Side-chain replacements in a nanobody designed against the toxin HicA

The target was the bacterial toxin HicA: MKANPAGIKYAELCKVCDDYFGKPTQKSTSHRRYKTPWPGDPRVNIQNKNRMAKPYQVKQVLKAIQLLAGG

The starting nanobody, numbered sequentially along its chain, was: QVQLQESGGGLVQAGGSLRLSCAASERSISNYLLGWYRQAPGKEREFVATITHHHMTAYADSVKGRFTISRDNAKNTVYLQMNSLKPEDTAVYYCAAYRRYGGEGYTYWGQGTQVTVSS

Predicted complex (target, then binder):
């Protein structure tokens, strides 16, 4: 599957965030917020836009993932 | 715990290509976040590329369009195809695997493989 921020479904992004950041600290039917091990940015917030993730939030998650593995 | 071993590094002329491999053992990598990082002498280790277990990828700006990360879960291996190599790509390249276990996140690192790009 090709990684394209504009083409990522919300449900897929939720699975990724759950796997790498754990339980969301805030959760509703339309949005989730996750704790990160660092203070401040990047933050991990995701919102359901007609079953799709918002592209800028996908980019933020990918940035957070870079920091998560690296350390 | 997963154990990682990089291979495929070496000396290459600018403009050339290398393919790095990172073989994992002890555990399957199918549910891990995998990545490549590099460290040049006198510099901090920096992010190069990452691939999720859902095959989402991200790259450092300095390598976009030249490097490709991929994974083969059946072979328990992650790869970095490096094309159009430049002297500034010279570094020790490290493979990393990250997973949450028991509510905590853990990153496992390989020992590194040297890539040297000559002009």
């Amino acid at each position: 599957m090709k990684a394209n921020p504009a083409g990522i479904k919300y449900a897929e992004l939720c699975k990724v965030c759950d796997d790498y950041f754990g339980k969301p600290t805030q959760k509703s039917t339309s949005h989730r917020r996750y704790k990160t091990p660092w203070p401040g940015d990047p933050r991990v917030n995701i919102q359901n836009k007609n079953r799709m993730a918002k592209p800028y939030q996908v980019k933020q998650v990918l940035k957070a993932i870079q920091l998560l593995a690296g350390g | 715990q997963v154990q990682l071993q990089e291979s495929g590094g070496g000396l290459v002329q600018a403009g050339g290509s290398l393919r790095l491999s990172c073989a994992a053992s002890e555990r399957s990598i199918s549910n891990y976040l995998l990545g490549w990082y590099r460290q040049a002498p006198g510099k901090e280790r920096e992010f190069v590329a990452t691939i999720t277990h859902h095959h989402m990828t991200a790259y450092a700006d300095s390598v976009k369009g030249r490097f490709t990360i991929s994974r083969d879960n059946a072979k328990n291996t992650v790869y970095l195809q490096m094309n159009s190599l430049k002297p500034e790509d010279t570094a020790v390249y490290y493979c990393a695997a990250y997973r949450r276990y028991g509510g905590e996140g853990y990153t496992y690192w390989g020992q590194g493989t040297q890539v040297t790009v000559s002009s």

All structures and binding effects described here were inferred by computation, not observed in experiments.

The first mutant, His53Glu, replaced a CDR2 histidine that lay against target Asp19 and Tyr20 and hydrogen-bonded to both. It was predicted to bind far more weakly, so the starting design remained the parent. No reliable binding pose emerged, but a carboxylate beside target Asp19 would probably be repelled.

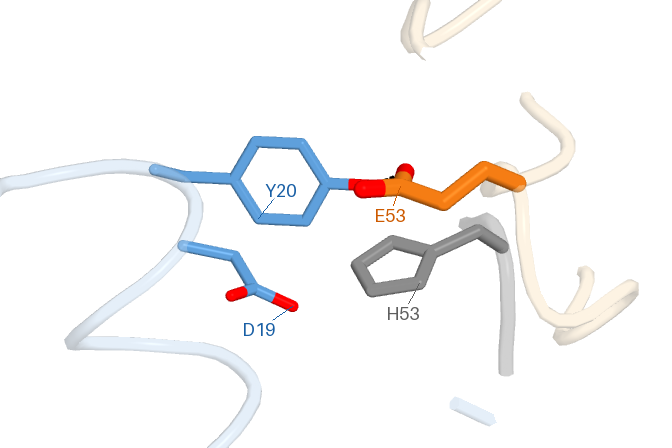
His53Glu beside target Asp19 and Tyr20, with the old side chain gray, the new one orange and target residues blue. These views use one predicted model apiece and draw its polar contacts as dashes; a bond that most other predictions lack is treated as absent in the text.

His54Phe+Thr57Trp altered two CDR2 residues: the histidine rested on target Lys15 and Val16, while the threonine grazed Ala3 and Leu62. The pair was expected to enhance affinity, and this mutant became the parent. Phe54 kept the histidine's partners, and Trp57 lay along target Lys2, Ala3 and Asn4, its backbone hydrogen-bonding to Asn4. Additional buried surface may have helped, although neither replacement was tested alone.

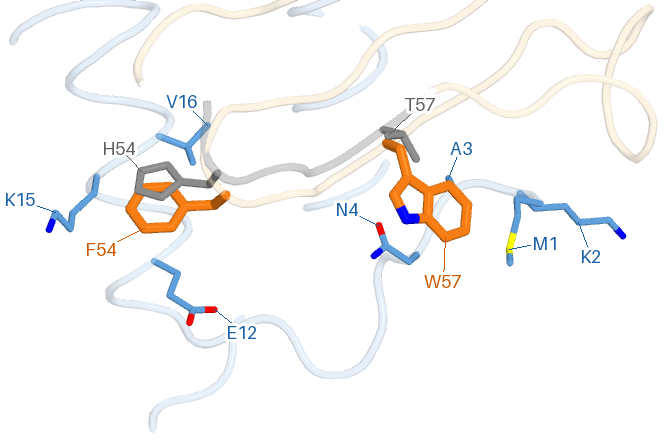
His54Phe+Thr57Trp with target Met1 to Asn4, Lys15 and Val16.

In CDR3, Tyr98Val removed a side chain that touched target Tyr20, Leu68 and Ala69 and hydrogen-bonded to the Tyr20 backbone. Predicted affinity fell sharply, and the replacement was dropped. The complex could not be modelled with confidence; valine was probably too short to span these residues, and it lacked a hydroxyl.

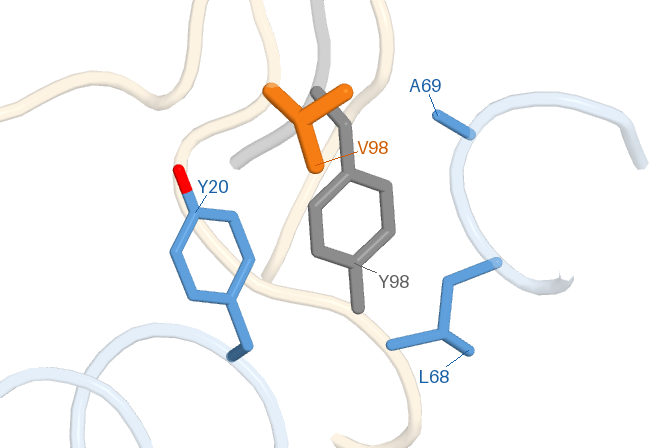
Tyr98Val with target Tyr20, Leu68 and Ala69.

Thr52Leu enlarged a CDR2 residue that sat against target Tyr20. The mutant was predicted to bind more weakly and was set aside. Leucine reached target Val16 as well, but binder His53 lost its hold on target Asp19, and binder Tyr37 its hydrogen bond to the backbone of target Gln66. The extra bulk seemed to disturb the surrounding fit.

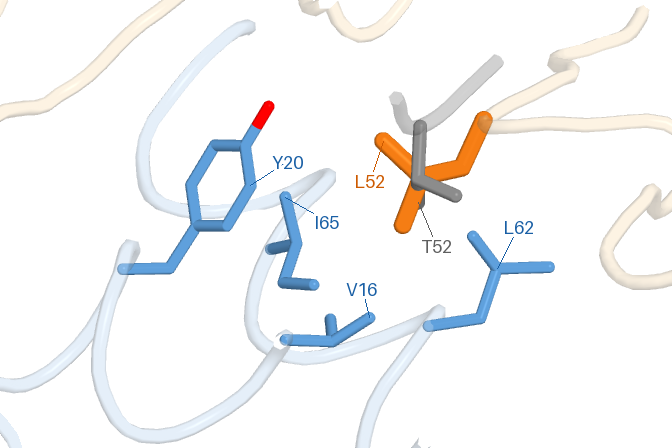
Thr52Leu among target Val16, Tyr20, Leu62 and Ile65.

Tyr32Lys+Tyr98Lys exchanged a CDR1 tyrosine that brushed target Tyr20 and the CDR3 tyrosine that bridged target Tyr20, Leu68 and Ala69. Together they were expected to reduce affinity greatly, and the parent stood. There was no dependable pose to inspect, though a charge at the largely nonpolar site of Tyr98 was a plausible liability.

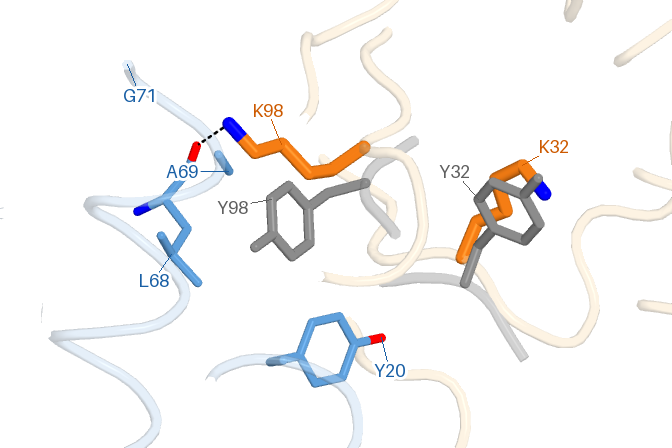
Tyr32Lys+Tyr98Lys with target Tyr20, Leu68, Ala69 and Gly71.

His53Ile+Phe54Leu put aliphatic chains in place of the histidine bonded to target Asp19 and Tyr20 and the phenylalanine lying on Lys15 and Val16. Weaker binding was predicted, and neither was kept. Leu54 retained both partners. Ile53 still touched Asp19 and kept its backbone bond to Tyr20, but the imidazole's hydrogen bonds were gone, a likely source of the loss.

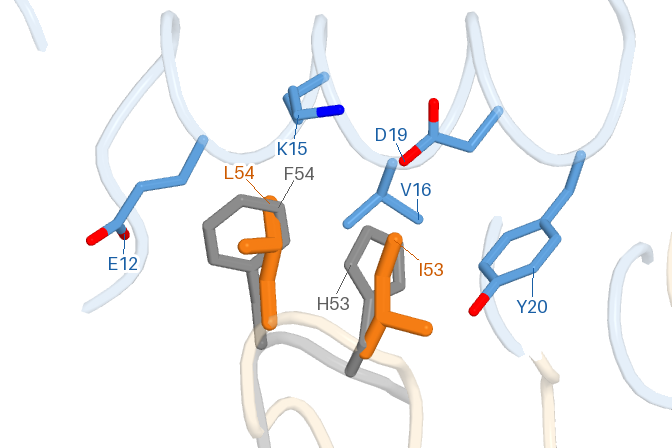
His53Ile+Phe54Leu beside target Lys15, Val16, Asp19 and Tyr20.

Phe54His+Trp57Ala changed the ring on target Lys15 and Val16 and removed the indole along Lys2 to Asn4. This mutant was predicted to bind more weakly than the parent, which was retained. His54 met the same residues, but Ala57 only skimmed target Leu62, and binder Met56 parted from target Leu13. The smaller contact surface may have been responsible.

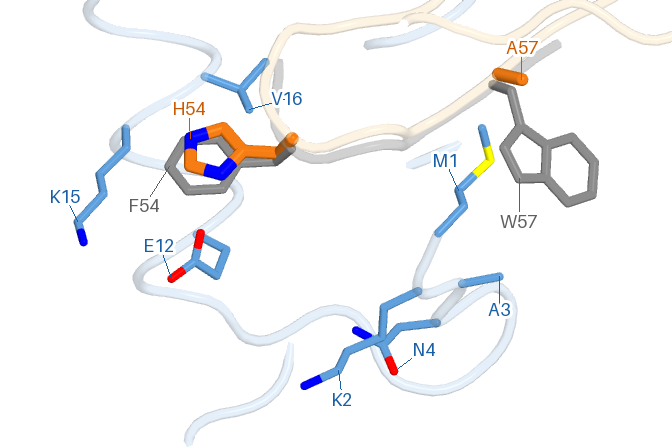
Phe54His+Trp57Ala with target Met1 to Asn4, Lys15 and Val16.

Thr52Leu+Trp57Thr replaced the threonine against target Tyr20 and the tryptophan along the target's N-terminus. The combination was expected to reduce affinity and was discarded. Thr57 kept just a backbone hydrogen bond with target Asn4. Leu52 again added target Val16, while binder Tyr37 and His53 again lost bonds to target Gln66 and Asp19, suggesting the same crowding as before.

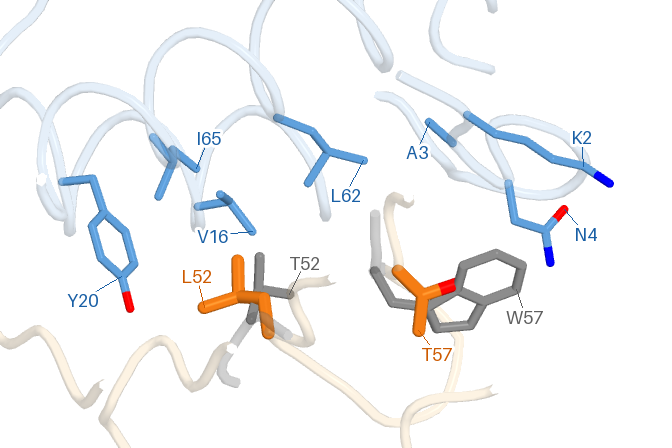
Thr52Leu+Trp57Thr with target Lys2 to Asn4, Val16 and Tyr20.

Thr107Asn concerned a CDR3 threonine that hydrogen-bonded to the backbone of target Ala69. Predicted to bind more tightly, this mutant became the parent. Asparagine bonded to the backbone of target Leu68 and touched Gly71, while contact with target Ala69 passed from binder Tyr98 to Leu33. The longer amide probably suited the exposed backbone at the end of the target's helix.

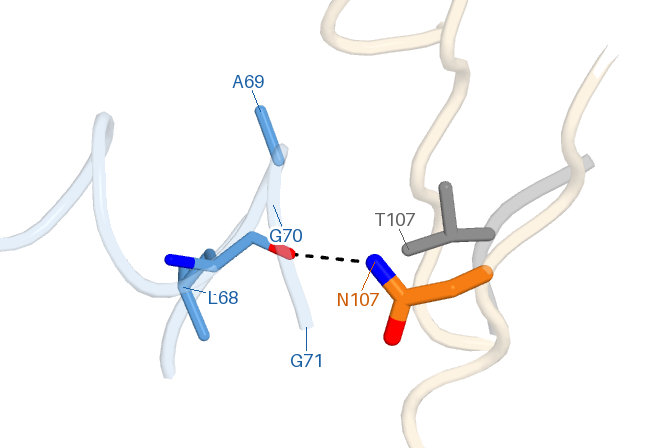
Thr107Asn beside target Leu68 to Gly71.

His53Arg+Trp57Thr altered the histidine that engaged target Asp19 and Tyr20 and the tryptophan against Ala3 and Asn4. Computed affinity declined, leaving the parent in place. Arg53 formed a salt bridge with Asp19 but held Tyr20 only through its own backbone. Thr57 made glancing contacts, and binder His55 and Tyr59 lost backbone bonds to the target's N-terminus. The new charge pair apparently could not offset these losses.

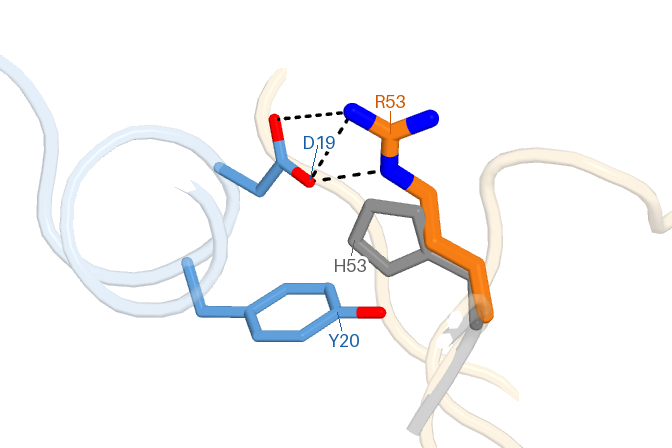
His53Arg beside target Asp19 and Tyr20.

Phe54Val+Tyr98Arg removed two rings, one on target Lys15 and Val16, the other on Tyr20 and Leu68. The mutant was predicted to bind much more weakly and was not carried forward. No trustworthy pose was obtained, as with valine or lysine at binder position 98, which pointed to the loss of that ring without excluding a cost from Val54.

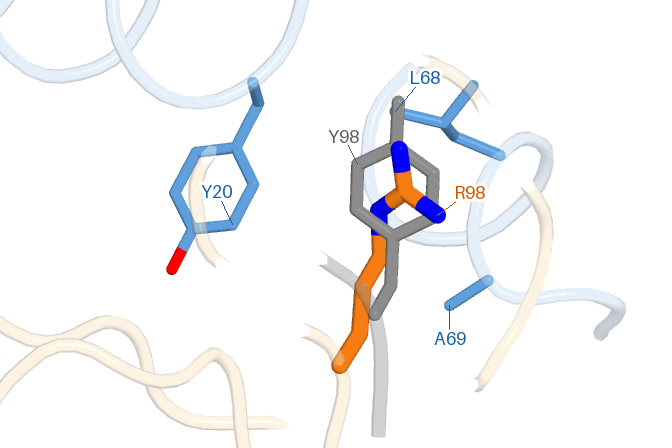
Tyr98Arg with target Tyr20, Leu68 and Ala69.

Trp57Thr+Gly105Ser changed the tryptophan on target Ala3 and Asn4 and a CDR3 glycine with no lasting target contact. A large reduction in affinity was expected, and the parent was kept. Thr57 made only faint contacts, binder His55 lost its backbone bond to target Asn4, and binder Met56 left target Leu13 and Leu62. Ser105 found no steady partner; it may have strained the loop, but the contacts could not show this.

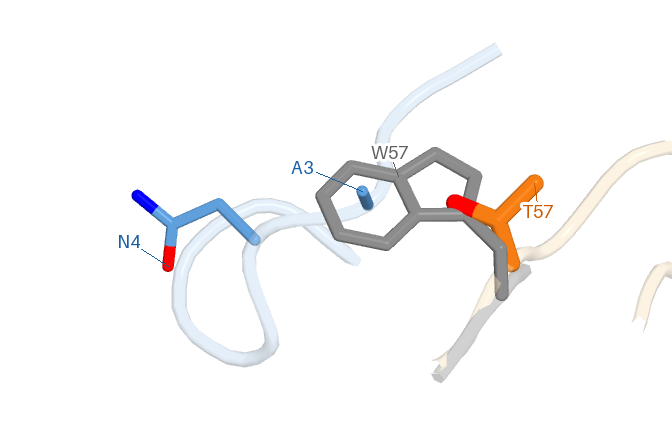
Trp57Thr beside target Ala3 and Asn4.

Trp57Ile+Ala58Ser replaced the same tryptophan along with the adjacent alanine, which rested on target Leu62. The pair was expected to enhance affinity and was adopted into the parent. Ile57 only brushed target Lys2 and Leu62, Ser58 scarcely met Leu62, and hydrogen bonds to the target's N-terminus disappeared. Binder framework residue Arg45 gained a bond to the backbone of target Gly70. The nanobody may have settled differently, but the contacts did not readily explain the gain.

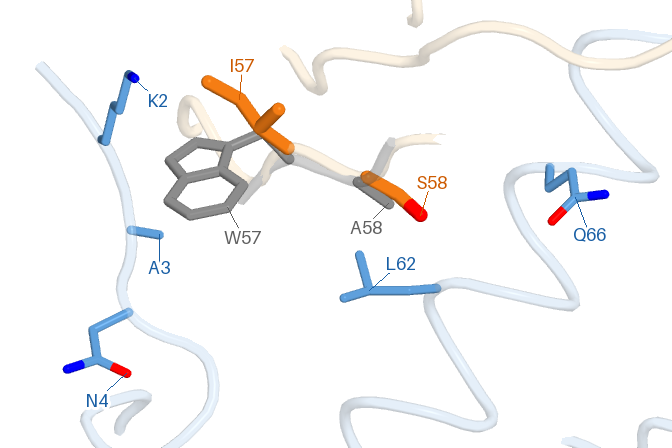
Trp57Ile+Ala58Ser with target Lys2 to Asn4, Leu62 and Gln66.

Leu33Tyr enlarged a CDR1 leucine nestled among target Tyr20, Ile65 and Ala69. Far weaker binding was predicted, so leucine stayed. Tyrosine kept those partners and some contacts formed elsewhere, but binder Thr52 lost its contact with target Tyr20, His53 its backbone bond to that residue, and Tyr37 its contact with target Ala69. The ring probably wedged its neighbors away.

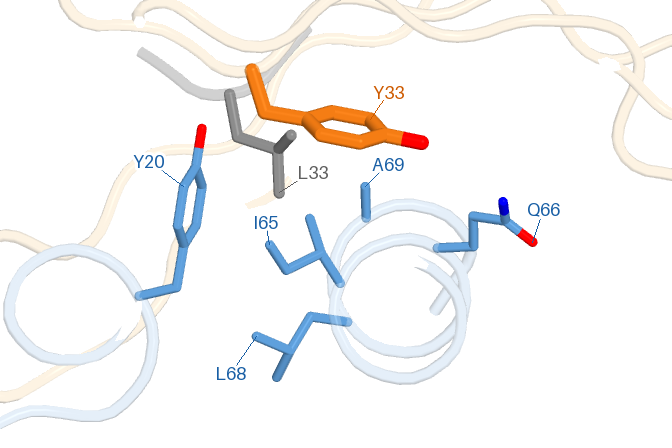
Leu33Tyr among target Tyr20, Ile65, Gln66, Leu68 and Ala69.

Ile57Ala+Ser58Ala trimmed two residues that lightly touched target Leu62, the isoleucine also reaching Lys2. These replacements were expected to reduce affinity and were not retained. Ala58 regained firmer contact with Leu62, while Ala57 remained peripheral. The contacts offered no clear cause, though a change in the local shape of CDR2 was possible.

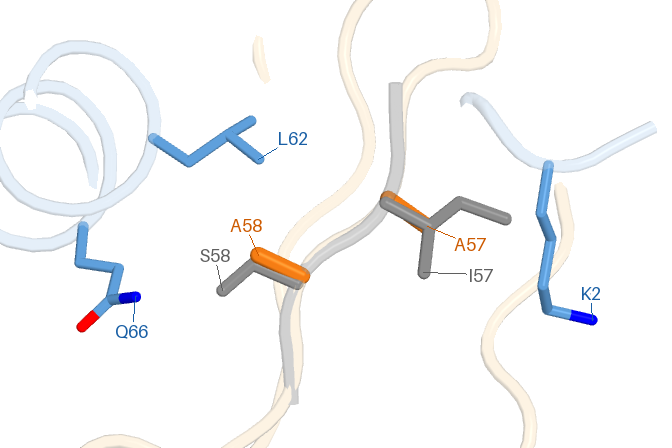
Ile57Ala+Ser58Ala near target Lys2, Leu62 and Gln66.

Thr52Leu+Phe54Tyr enlarged the residue against target Tyr20 and added a hydroxyl to the ring on Lys15 and Val16. The mutant was predicted to bind more weakly, and the parent stood. Leu52 touched target Val16, Tyr20 and Ile65, but Tyr54 had no stable contact, and binder His53 and Arg45 lost their bonds to target Asp19 and Gly70. The Asp19 bond had broken in each Leu52 mutant, again suggesting crowding.

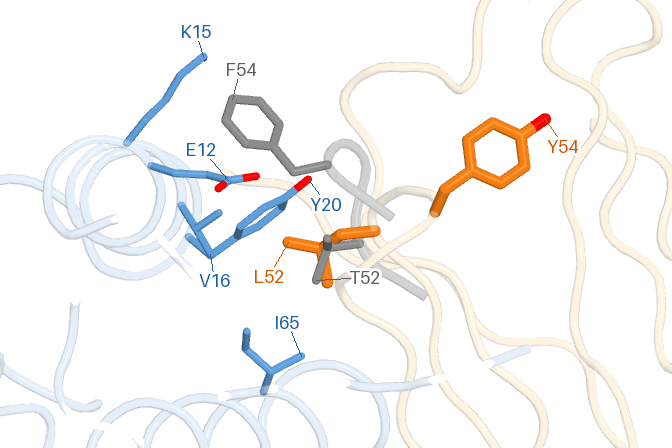
Thr52Leu+Phe54Tyr with target Lys15, Val16, Tyr20 and Ile65.

Tyr98Phe removed only the hydroxyl from the tyrosine that bonded to the backbone of target Tyr20 and lay against Tyr20 and Leu68. It was expected to reduce affinity, and tyrosine was kept. Phenylalanine preserved both ring contacts but not the hydrogen bond. The penalty was milder than with valine, implying that ring and hydroxyl each contributed.

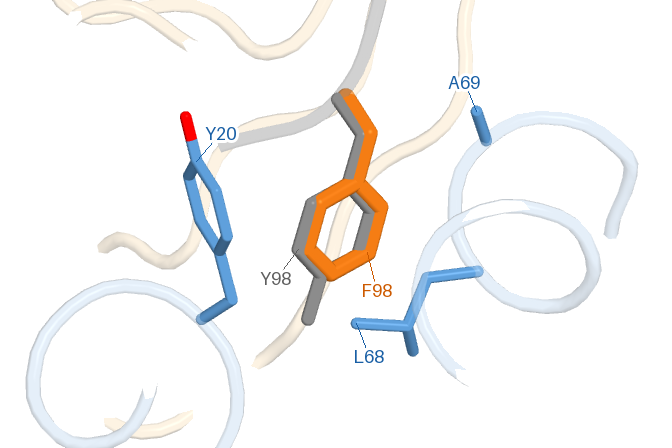
Tyr98Phe with target Tyr20, Leu68 and Ala69.

Tyr32Phe+Asn107Asp changed the tyrosine that grazed target Tyr20 and the asparagine that touched target Gly71 and bonded to the backbone of Leu68 and Ala69. Predicted affinity dropped steeply, and both replacements were rejected. Phe32 still grazed Tyr20, but Asp107 disengaged, and binder Arg45 lost its bond to target Gly70. A likely reason was that aspartate, unlike asparagine, cannot donate hydrogen bonds to backbone carbonyls.

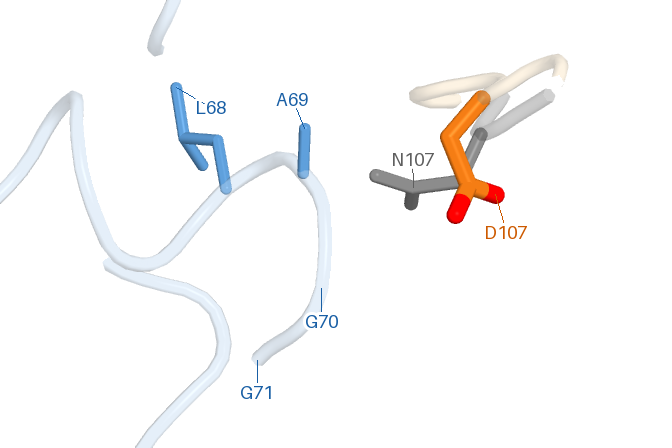
Asn107Asp beside target Leu68 to Gly71.

The best design overall carried His54Phe+Thr57Ile+Ala58Ser+Thr107Asn. Its interface was modelled with confidence, and it was predicted to bind far more tightly than the starting nanobody. Its sequence was: QVQLQESGGGLVQAGGSLRLSCAASERSISNYLLGWYRQAPGKEREFVATITHFHMISYADSVKGRFTISRDNAKNTVYLQMNSLKPEDTAVYYCAAYRRYGGEGYNYWGQGTQVTVSS

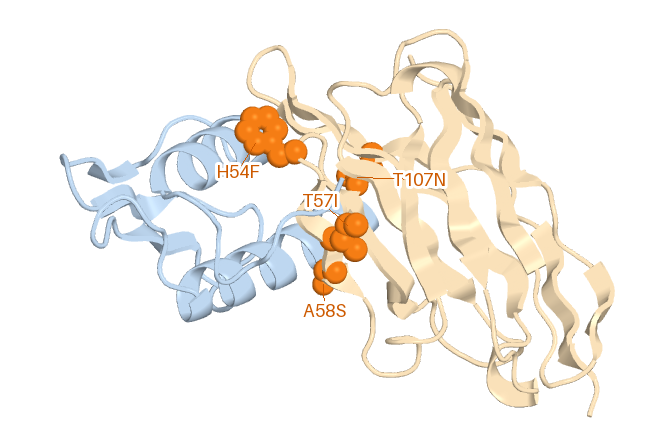
The final complex, with HicA pale blue, the nanobody pale orange and side chains that differ from the start as orange spheres.

The predictions favored a binder that surrounded HicA Tyr20 closely without crowding it. This called for tyrosine at binder position 98, supplying both ring and hydroxyl, histidine at 53 to hydrogen-bond with target Asp19 and Tyr20, a compact threonine at 52 and leucine at 33. They also favored hydrogen-bond donors facing the target's C-terminal backbone, notably a neutral asparagine at 107, accompanied by framework Tyr37 and Arg45. Binder Phe54 and Met56 gave nonpolar cover to target Val16, and binder Phe47, Arg100 and Trp109 completed the interface, although their individual contributions were not tested. Isoleucine and serine were preferred as a pair at 57 and 58, for reasons that remained unclear.

The predictions disfavored extra bulk at binder positions 33 and 52, loss of the ring or hydroxyl at 98, and acidic side chains at 53 and probably 107. A new contact or salt bridge was no assurance of tighter predicted binding when it came at the expense of the interactions around target Asp19 and Tyr20.